# Designing a minibinder for a fungal translational machinery component

A tyrosine on an exposed strand marks this site on a translational machinery component from Agaricomycetidae. The binder is a 90-residue miniprotein. All structures and changes in binding here come from prediction, not experiment.

Target: MPRYILHCRSFRNTIVTLTRENGEPIGSWTGGSVGFKRSGRKTYEAGYQCAVQSFKMMEAQSQGHSGIHIELNLAGFGKGRQAVQTAFLTAEGEKIRPHVKYVIDSTPLKIGGTRGKKPRV

Starting binder: DQELPFNGNGNEYGILFTDKNGKFAMISLNKKTKEVQLHRYGSNLSEELIERARRVEEKLREKAKEYDVESMSPSELIKLGDEAIEEVDQ

Predicted structure:
């Protein structure tokens, strides 16, 4: 079953990227790419439209398969993060929601999270 | 109006079990506190879906005690979740 990752990085501007599991990019959306200008690119609405466009792409990916699995990967504290979550939970996300198996917060740790991991994968 | 139970602190991980109507249960794990919880998004989720989610919740709670989940990468956490699901589904 094909596995995809929807990356939402939202620190100042919001960037939504859809990749295959191996990292191959399929699509990328920003406030500018969805039609917002200047300061409008940082808004909740810009993030929301990025989410909607990415969901439409994932719906298209699912049409040729009996099933797909999607990981929703969220990073950052911008308004676009909330917009992506809201779009996912509302009607805009209805068609892709059955395909989303994992949601992960990958916001980078701040100073203080220093201890190394086990020497395993 | 519901929100995902993620606070943006880099510690949350969730597994979703979705019905045909787009309603779902989610098992959340906080990597730092090791808390595992079941959340419901929608009414009238089937007993079968909820029972499966509860079994995975229990299995994930066991794995969170057994492994150093705080150190795990996203891909490692997904493998852990896949294992929990497979053990329940067998």
């Amino acid at each position: 079953m094909p596995r995809y990752i929807l990356h939402c990085r939202s620190f100042r501007n919001t960037i939504v990227t859809l990749t295959r599991e191996n990292g191959e990019p399929i699509g990328s959306w920003t406030g500018g790419s969805v039609g917002f200008k200047r300061s409008g690119r940082k808004t909740y609405e810009a993030g929301y439209q990025c989410a909607v466009q990415s969901f439409k792409m994932m719906e298209a990916q699912s049409q040729g398969h009996s099933g797909i699995h999607i990981e929703l990967n969220l990073a950052g504290f911008g308004k676009g993060r909330q917009a992506v979550q809201t779009a996912f939970l509302t009607a805009e996300g209805e068609k892709i929601r059955p395909h989303v198996k994992y949601v992960i917060d990958s916001t980078p740790l701040k100073i203080g999270g220093t201890r190394g991991k086990k020497p395993r994968v | 109006d519901q929100e995902l139970p993620f606070n943006g602190n880099g510690n949350e991980y969730g597994i979703l079990f979705t019905d045909k109507n787009g309603k779902f249960a989610m098992i959340s794990l906080n990597k730092k506190t090791k808390e595992v919880q079941l959340h419901r998004y929608g009414s009238n989720l089937s007993e079968e879906l909820i029972e499966r989610a509860r079994r995975v919740e229990e299995k994930l709670r066991e794995k969170a005690k057994e492994y150093d989940v705080e150190s795990m990468s996203p891909s490692e956490l997904i493998k852990l979740g896949d294992e929990a699901i497979e053990e329940v589904d067998q």

The binder's first strand pairs with the target strand bearing Y102, while a loop, a second strand and a helix gather around it. Each variant alters the best binder so far, called the parent sequence.

## The N-terminal loop and hydrophobic patch

Q: Is F6P with G10K affinity-enhancing, affinity-reducing or affinity-neutral?

A: Strongly affinity-reducing, by prediction. In the parent sequence, F6 rests on target V103 and G10 grazes D105 and T107. The variant has no reliable pose, perhaps because adding proline and removing glycine restricts the loop.

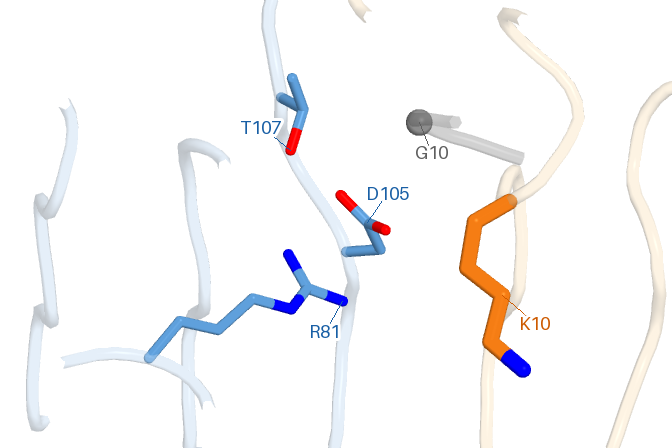
G10K overlaid on the earlier pose near R81, D105 and T107, with the old side chain gray, the new orange and target residues blue. These views use one predicted model apiece and draw its polar contacts as dashes; the text follows the consensus of the predictions, so the two can differ.

Q: What is the binding outcome of F24D with Y67Q?

A: A large predicted reduction, with no dependable pose. Binder F24 lies against target L89 and R97, whereas Y67 makes no lasting contact. Replacing that ring with a small, charged group is the likelier cause.

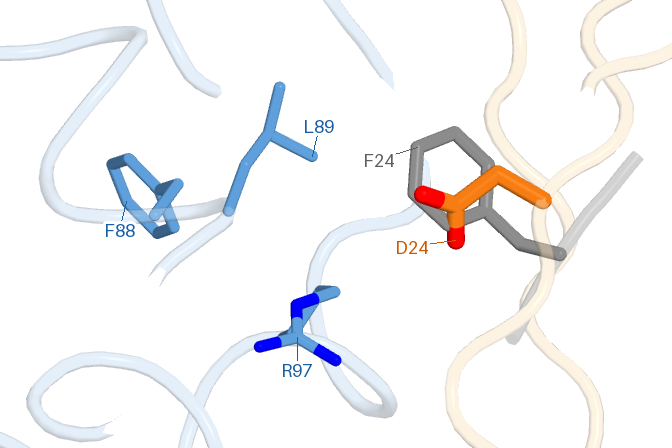
F24D beside target F88, L89 and R97.

Q: Does the L16E, D82N variant outperform the parent sequence?

A: No, it is predicted to underperform badly and cannot be placed with confidence. Glutamate brings charge where L16 meets target F88 and V103. Asparagine removes the charge that pairs D82 with target R3 and K101. Either could be responsible.

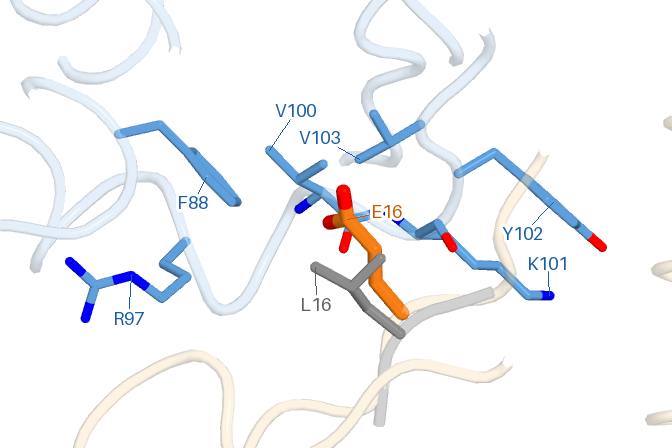
L16E overlaid on the earlier pose near target F88, R97 and V103.

Q: How should F6V with K20E be categorised?

A: As affinity-enhancing in the model, so this becomes the parent sequence. V6 keeps F6's contact with target V103, adds I104 and D105, and makes a backbone hydrogen bond to R81. Binder L4 gains a backbone bond to target Q85. The smaller residue may let the loop settle closer, although position 20 could contribute without steadily touching the target.

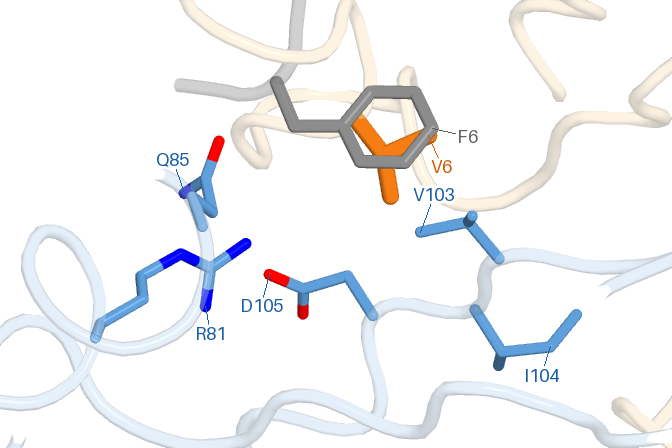
F6V among target R81, Q85, V103, I104 and D105.

## The paired strand and neighbouring helix

Q: What happens to binding with G14Y and D82W?

A: Predicted binding falls sharply, and the pose becomes uncertain. Binder G14 pairs backbone to backbone with target V103, where a ring may not fit. Tryptophan also cannot reproduce D82's salt bridges.

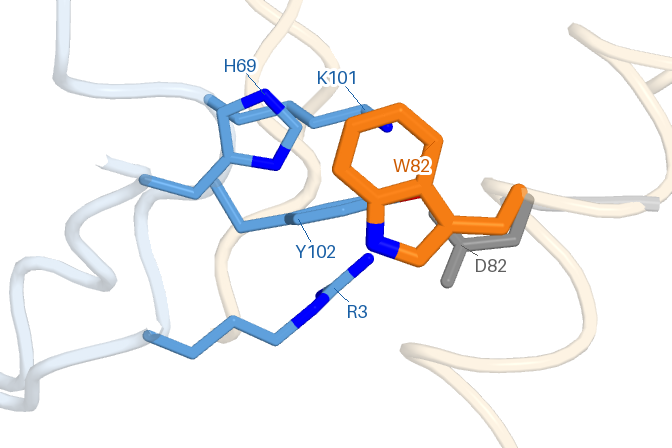
D82W overlaid on the earlier pose near target R3, K101 and Y102.

Q: Does V6L with D82I beat the parent sequence?

A: No, it is expected to bind far less well. L6 retains valine's contacts, but I82 merely leans on target Y102, giving up aspartate's hydrogen bonds and salt bridges. Binder I78 also loses its backbone bond to that tyrosine. This points to position 82.

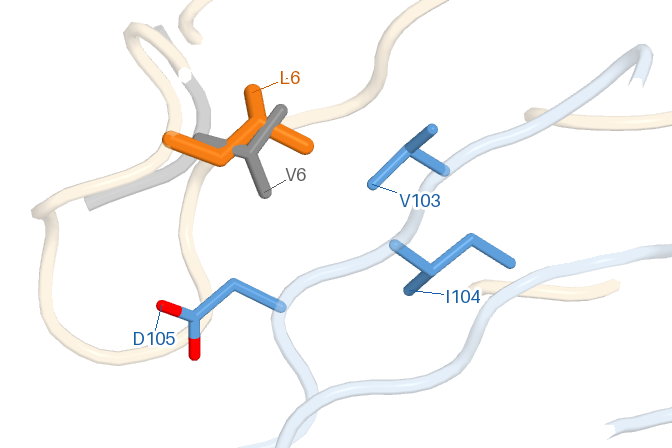
V6L beside target V103, I104 and D105.

Q: Which category fits E12F with I78V?

A: Affinity-enhancing, as computed, and both substitutions carry forward. F12 keeps the backbone pairing with target D105, removes a negative charge near it and adds packing against V103. V78 holds target Y102 but releases E71. Binder V6 shifts from target V103 and I104 toward L74 and Q85, and binder N9 gains a backbone bond to D105. Neither substitution can take sole credit.

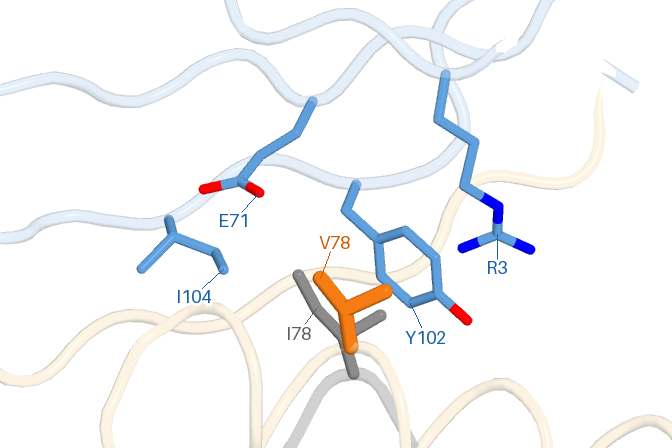
I78V near target R3, E71, Y102 and I104.

Q: What is the outcome of G14W with L16M?

A: A steep predicted reduction, leaving no trustworthy pose. Both binder positions pair with the target backbone, at V103 and K101 respectively. Methionine resembles leucine, so crowding by tryptophan seems the likelier problem.

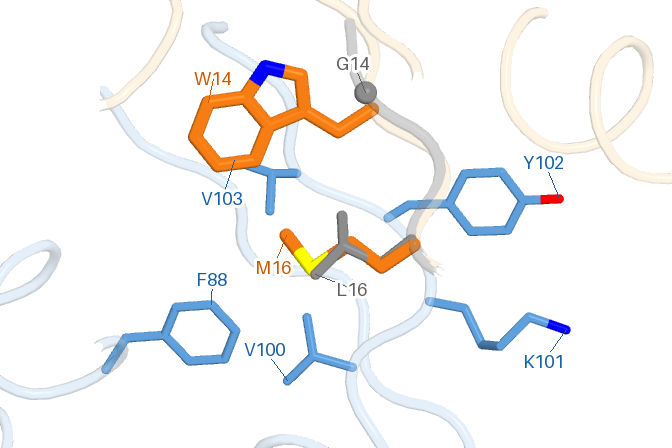
L16M and G14W overlaid on the earlier pose near target F88, K101 and V103.

## Side chains along the sheet

Q: Does the N11S, Y13Q variant bind better than the parent sequence?

A: No, far worse in the model. Position 11 only brushes the target either way. Y13 spans target Y102 and I104, while Q13 reaches only Y102, suggesting that the ring's broad surface matters.

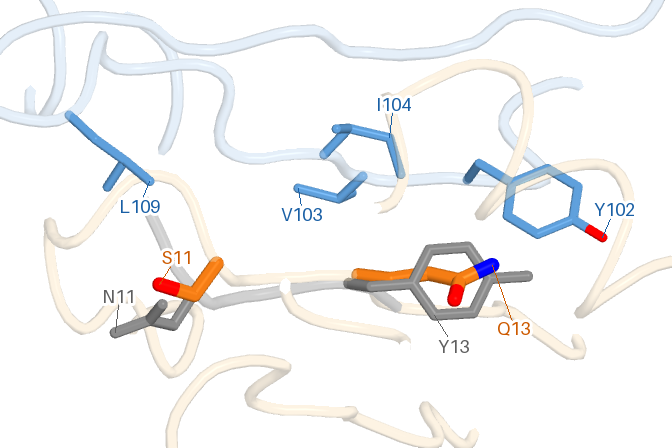
Y13Q and N11S near target Y102, I104 and L109.

Q: How is L4I with L16Y classified?

A: As heavily affinity-reducing by prediction, with no convincing pose. Both binder leucines touch target F88 and V103. Altered branching at position 4 or extra bulk at 16 could disturb this shared cluster.

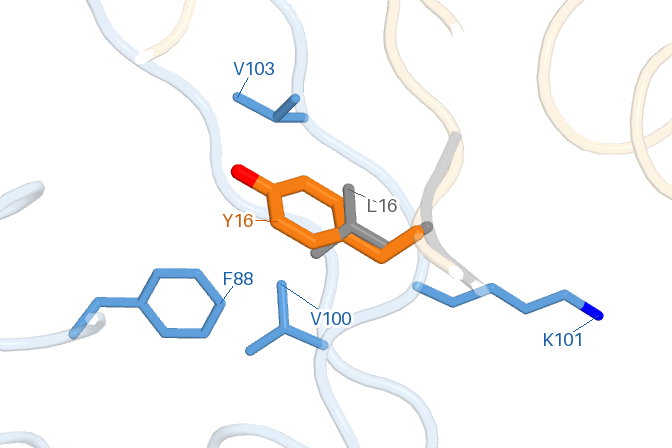
L16Y beside target F88, V100, K101 and V103.

Q: What do L16R and F24H do to binding?

A: They greatly reduce predicted binding, and placement is unreliable. Both original side chains cover target F88. Their polar replacements probably suit it poorly, and arginine brings like charge toward target K101.

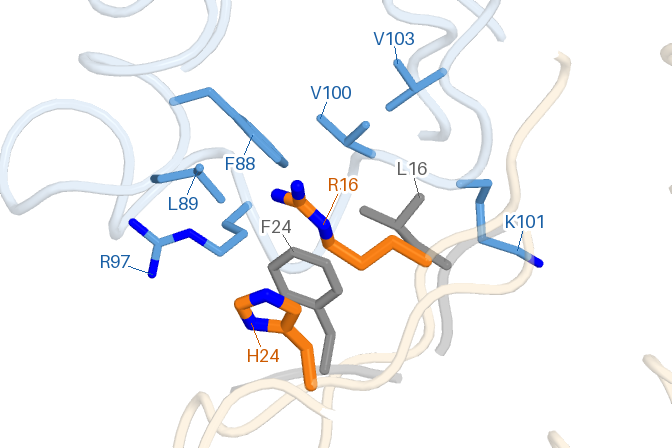
L16R and F24H overlaid on the earlier pose near target F88, L89, R97 and K101.

Q: Does F12L with V78I outdo the parent sequence?

A: No, it underperforms in the prediction. L12 keeps the backbone pairing with target D105 but loses V103, and binder V6 leaves target L74 and Q85. I78 touches more of the target, including E71 and I104, so extra contact there does not ensure a gain.

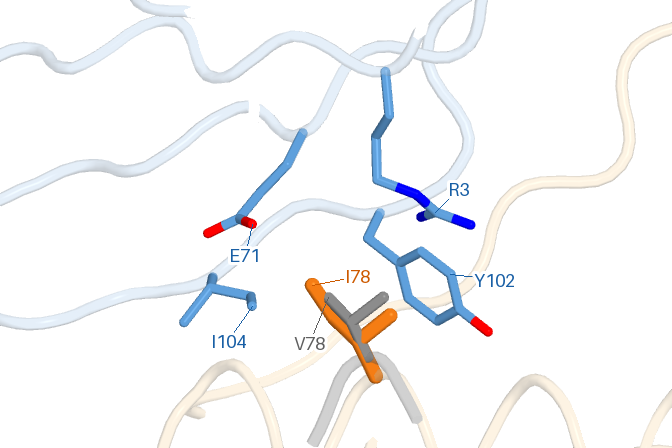
V78I near target R3, E71, Y102 and I104.

Q: Is N11V with F24Q enhancing, reducing or neutral?

A: Markedly affinity-reducing, as modelled. V11 picks up target L109, but Q24 abandons F88 and L89 and scarcely reaches R97. Binder G8 and N9 also lose their backbone bonds to target D105. Both the patch and the loop may suffer.

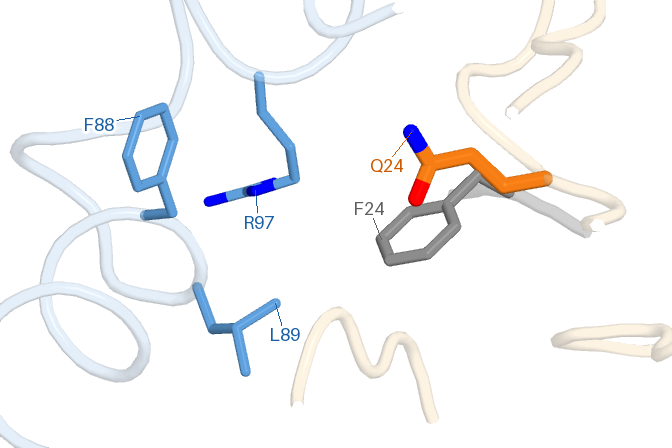
F24Q beside target F88, L89 and R97.

## Around the target's aspartate and tyrosine

Q: What is the binding outcome of G10I with V78Y?

A: A large computed reduction. I10 gains packing against target F77, and Y78 hydrogen-bonds to target R3. However, binder positions 8, 9 and 10 lose their backbone bonds to D105, and position 78 loses its bond to Y102. The new contacts apparently cannot compensate.

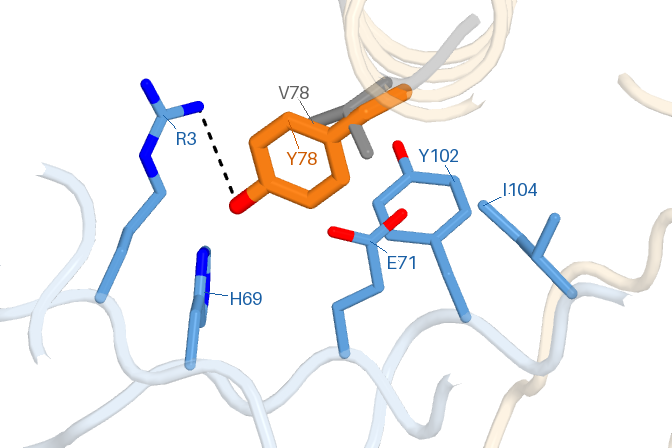
V78Y near target R3, E71, Y102 and I104.

Q: Does D82G with I85Y surpass the parent sequence?

A: No, it is predicted to fall far behind, without a credible pose. Glycine removes the carboxylate serving target R3 and Y102. Binder I85 only skims Y102, and a larger ring there might add crowding.

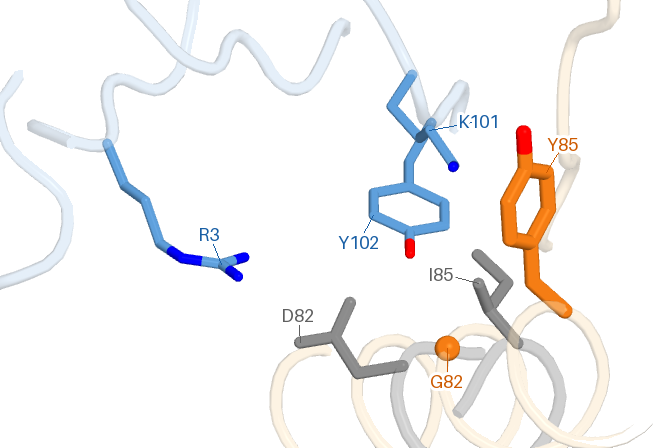
D82G and I85Y near target R3, K101 and Y102.

Q: How would you categorise E3L with N9D?

A: Affinity-neutral in the model, so the parent sequence stays. L3 adds packing against target F88 and L89 and a backbone bond to Q85. D9 keeps its backbone bond to target D105 but places like charges together. Gain and cost may cancel.

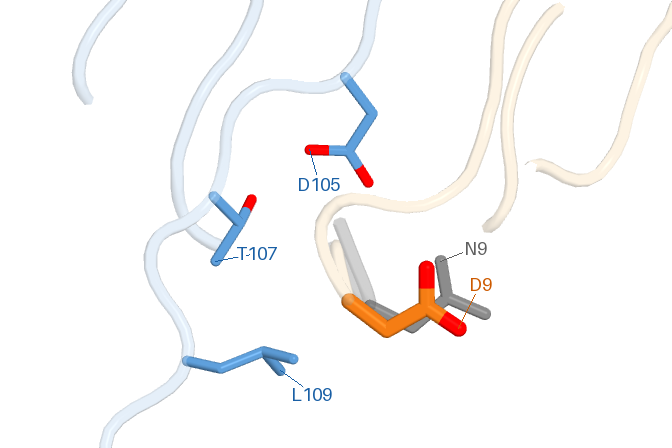
N9D near target D105, T107 and L109.

Q: What results from Y13F with L16V?

A: No meaningful predicted shift, and neither is kept. F13 still spans target Y102 and I104, suggesting the hydroxyl is dispensable. V16 trades target F88 and V103 for V100 while preserving the backbone pairing with K101, so a smaller hydrophobic residue seems tolerated.

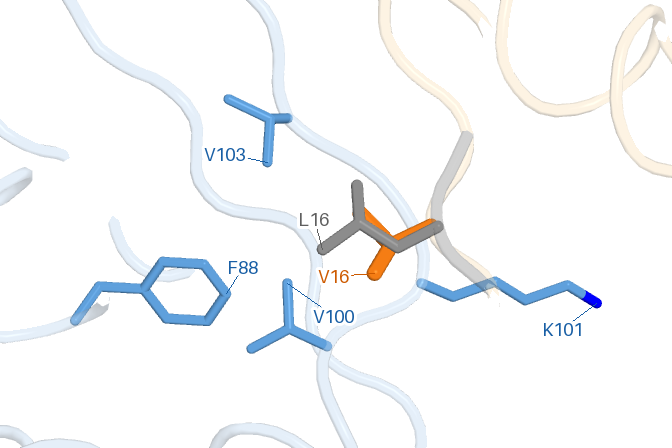
L16V beside target F88, V100, K101 and V103.

## The whole interface

The best design carries F6V, E12F, K20E and I78V. It has a confidently modelled interface and is predicted to bind far better than the start.

Final binder: DQELPVNGNGNFYGILFTDENGKFAMISLNKKTKEVQLHRYGSNLSEELIERARRVEEKLREKAKEYDVESMSPSELVKLGDEAIEEVDQ

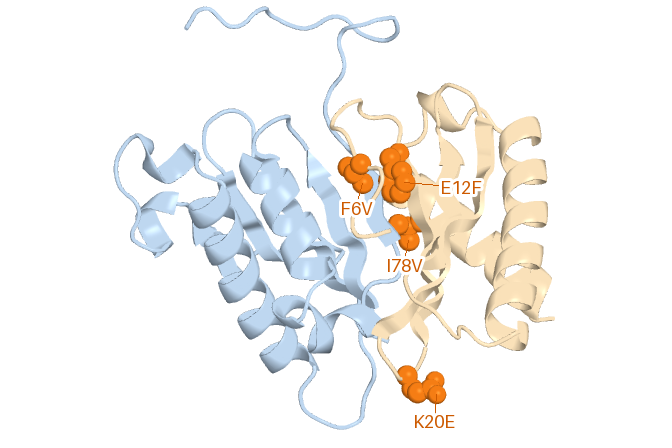
The final complex, with the target pale blue, the binder pale orange and side chains that differ from the start as orange spheres.

Because substitutions came in pairs, preferences at single positions remain inferences. The predictions favor a binder strand whose positions 12, 14 and 16 pair with target D105, V103 and K101. They prefer phenylalanine at 12, an aromatic ring at 13, glycine at 14, and leucine or valine at 16.

Around that strand, binder L4 and F24 cover target F88 and L89, and compact V6 sits in a loop whose G8, N9 and G10 bond to target D105. On the helix, the predictions favor valine at 78 against target Y102, and aspartate at 82 to engage both R3 and Y102.

They disfavor bulk at binder position 14, polar residues at 13, 16 or 24, and replacing G10 or D82. New side-chain contacts appear to be a poor trade when they cost backbone hydrogen bonds.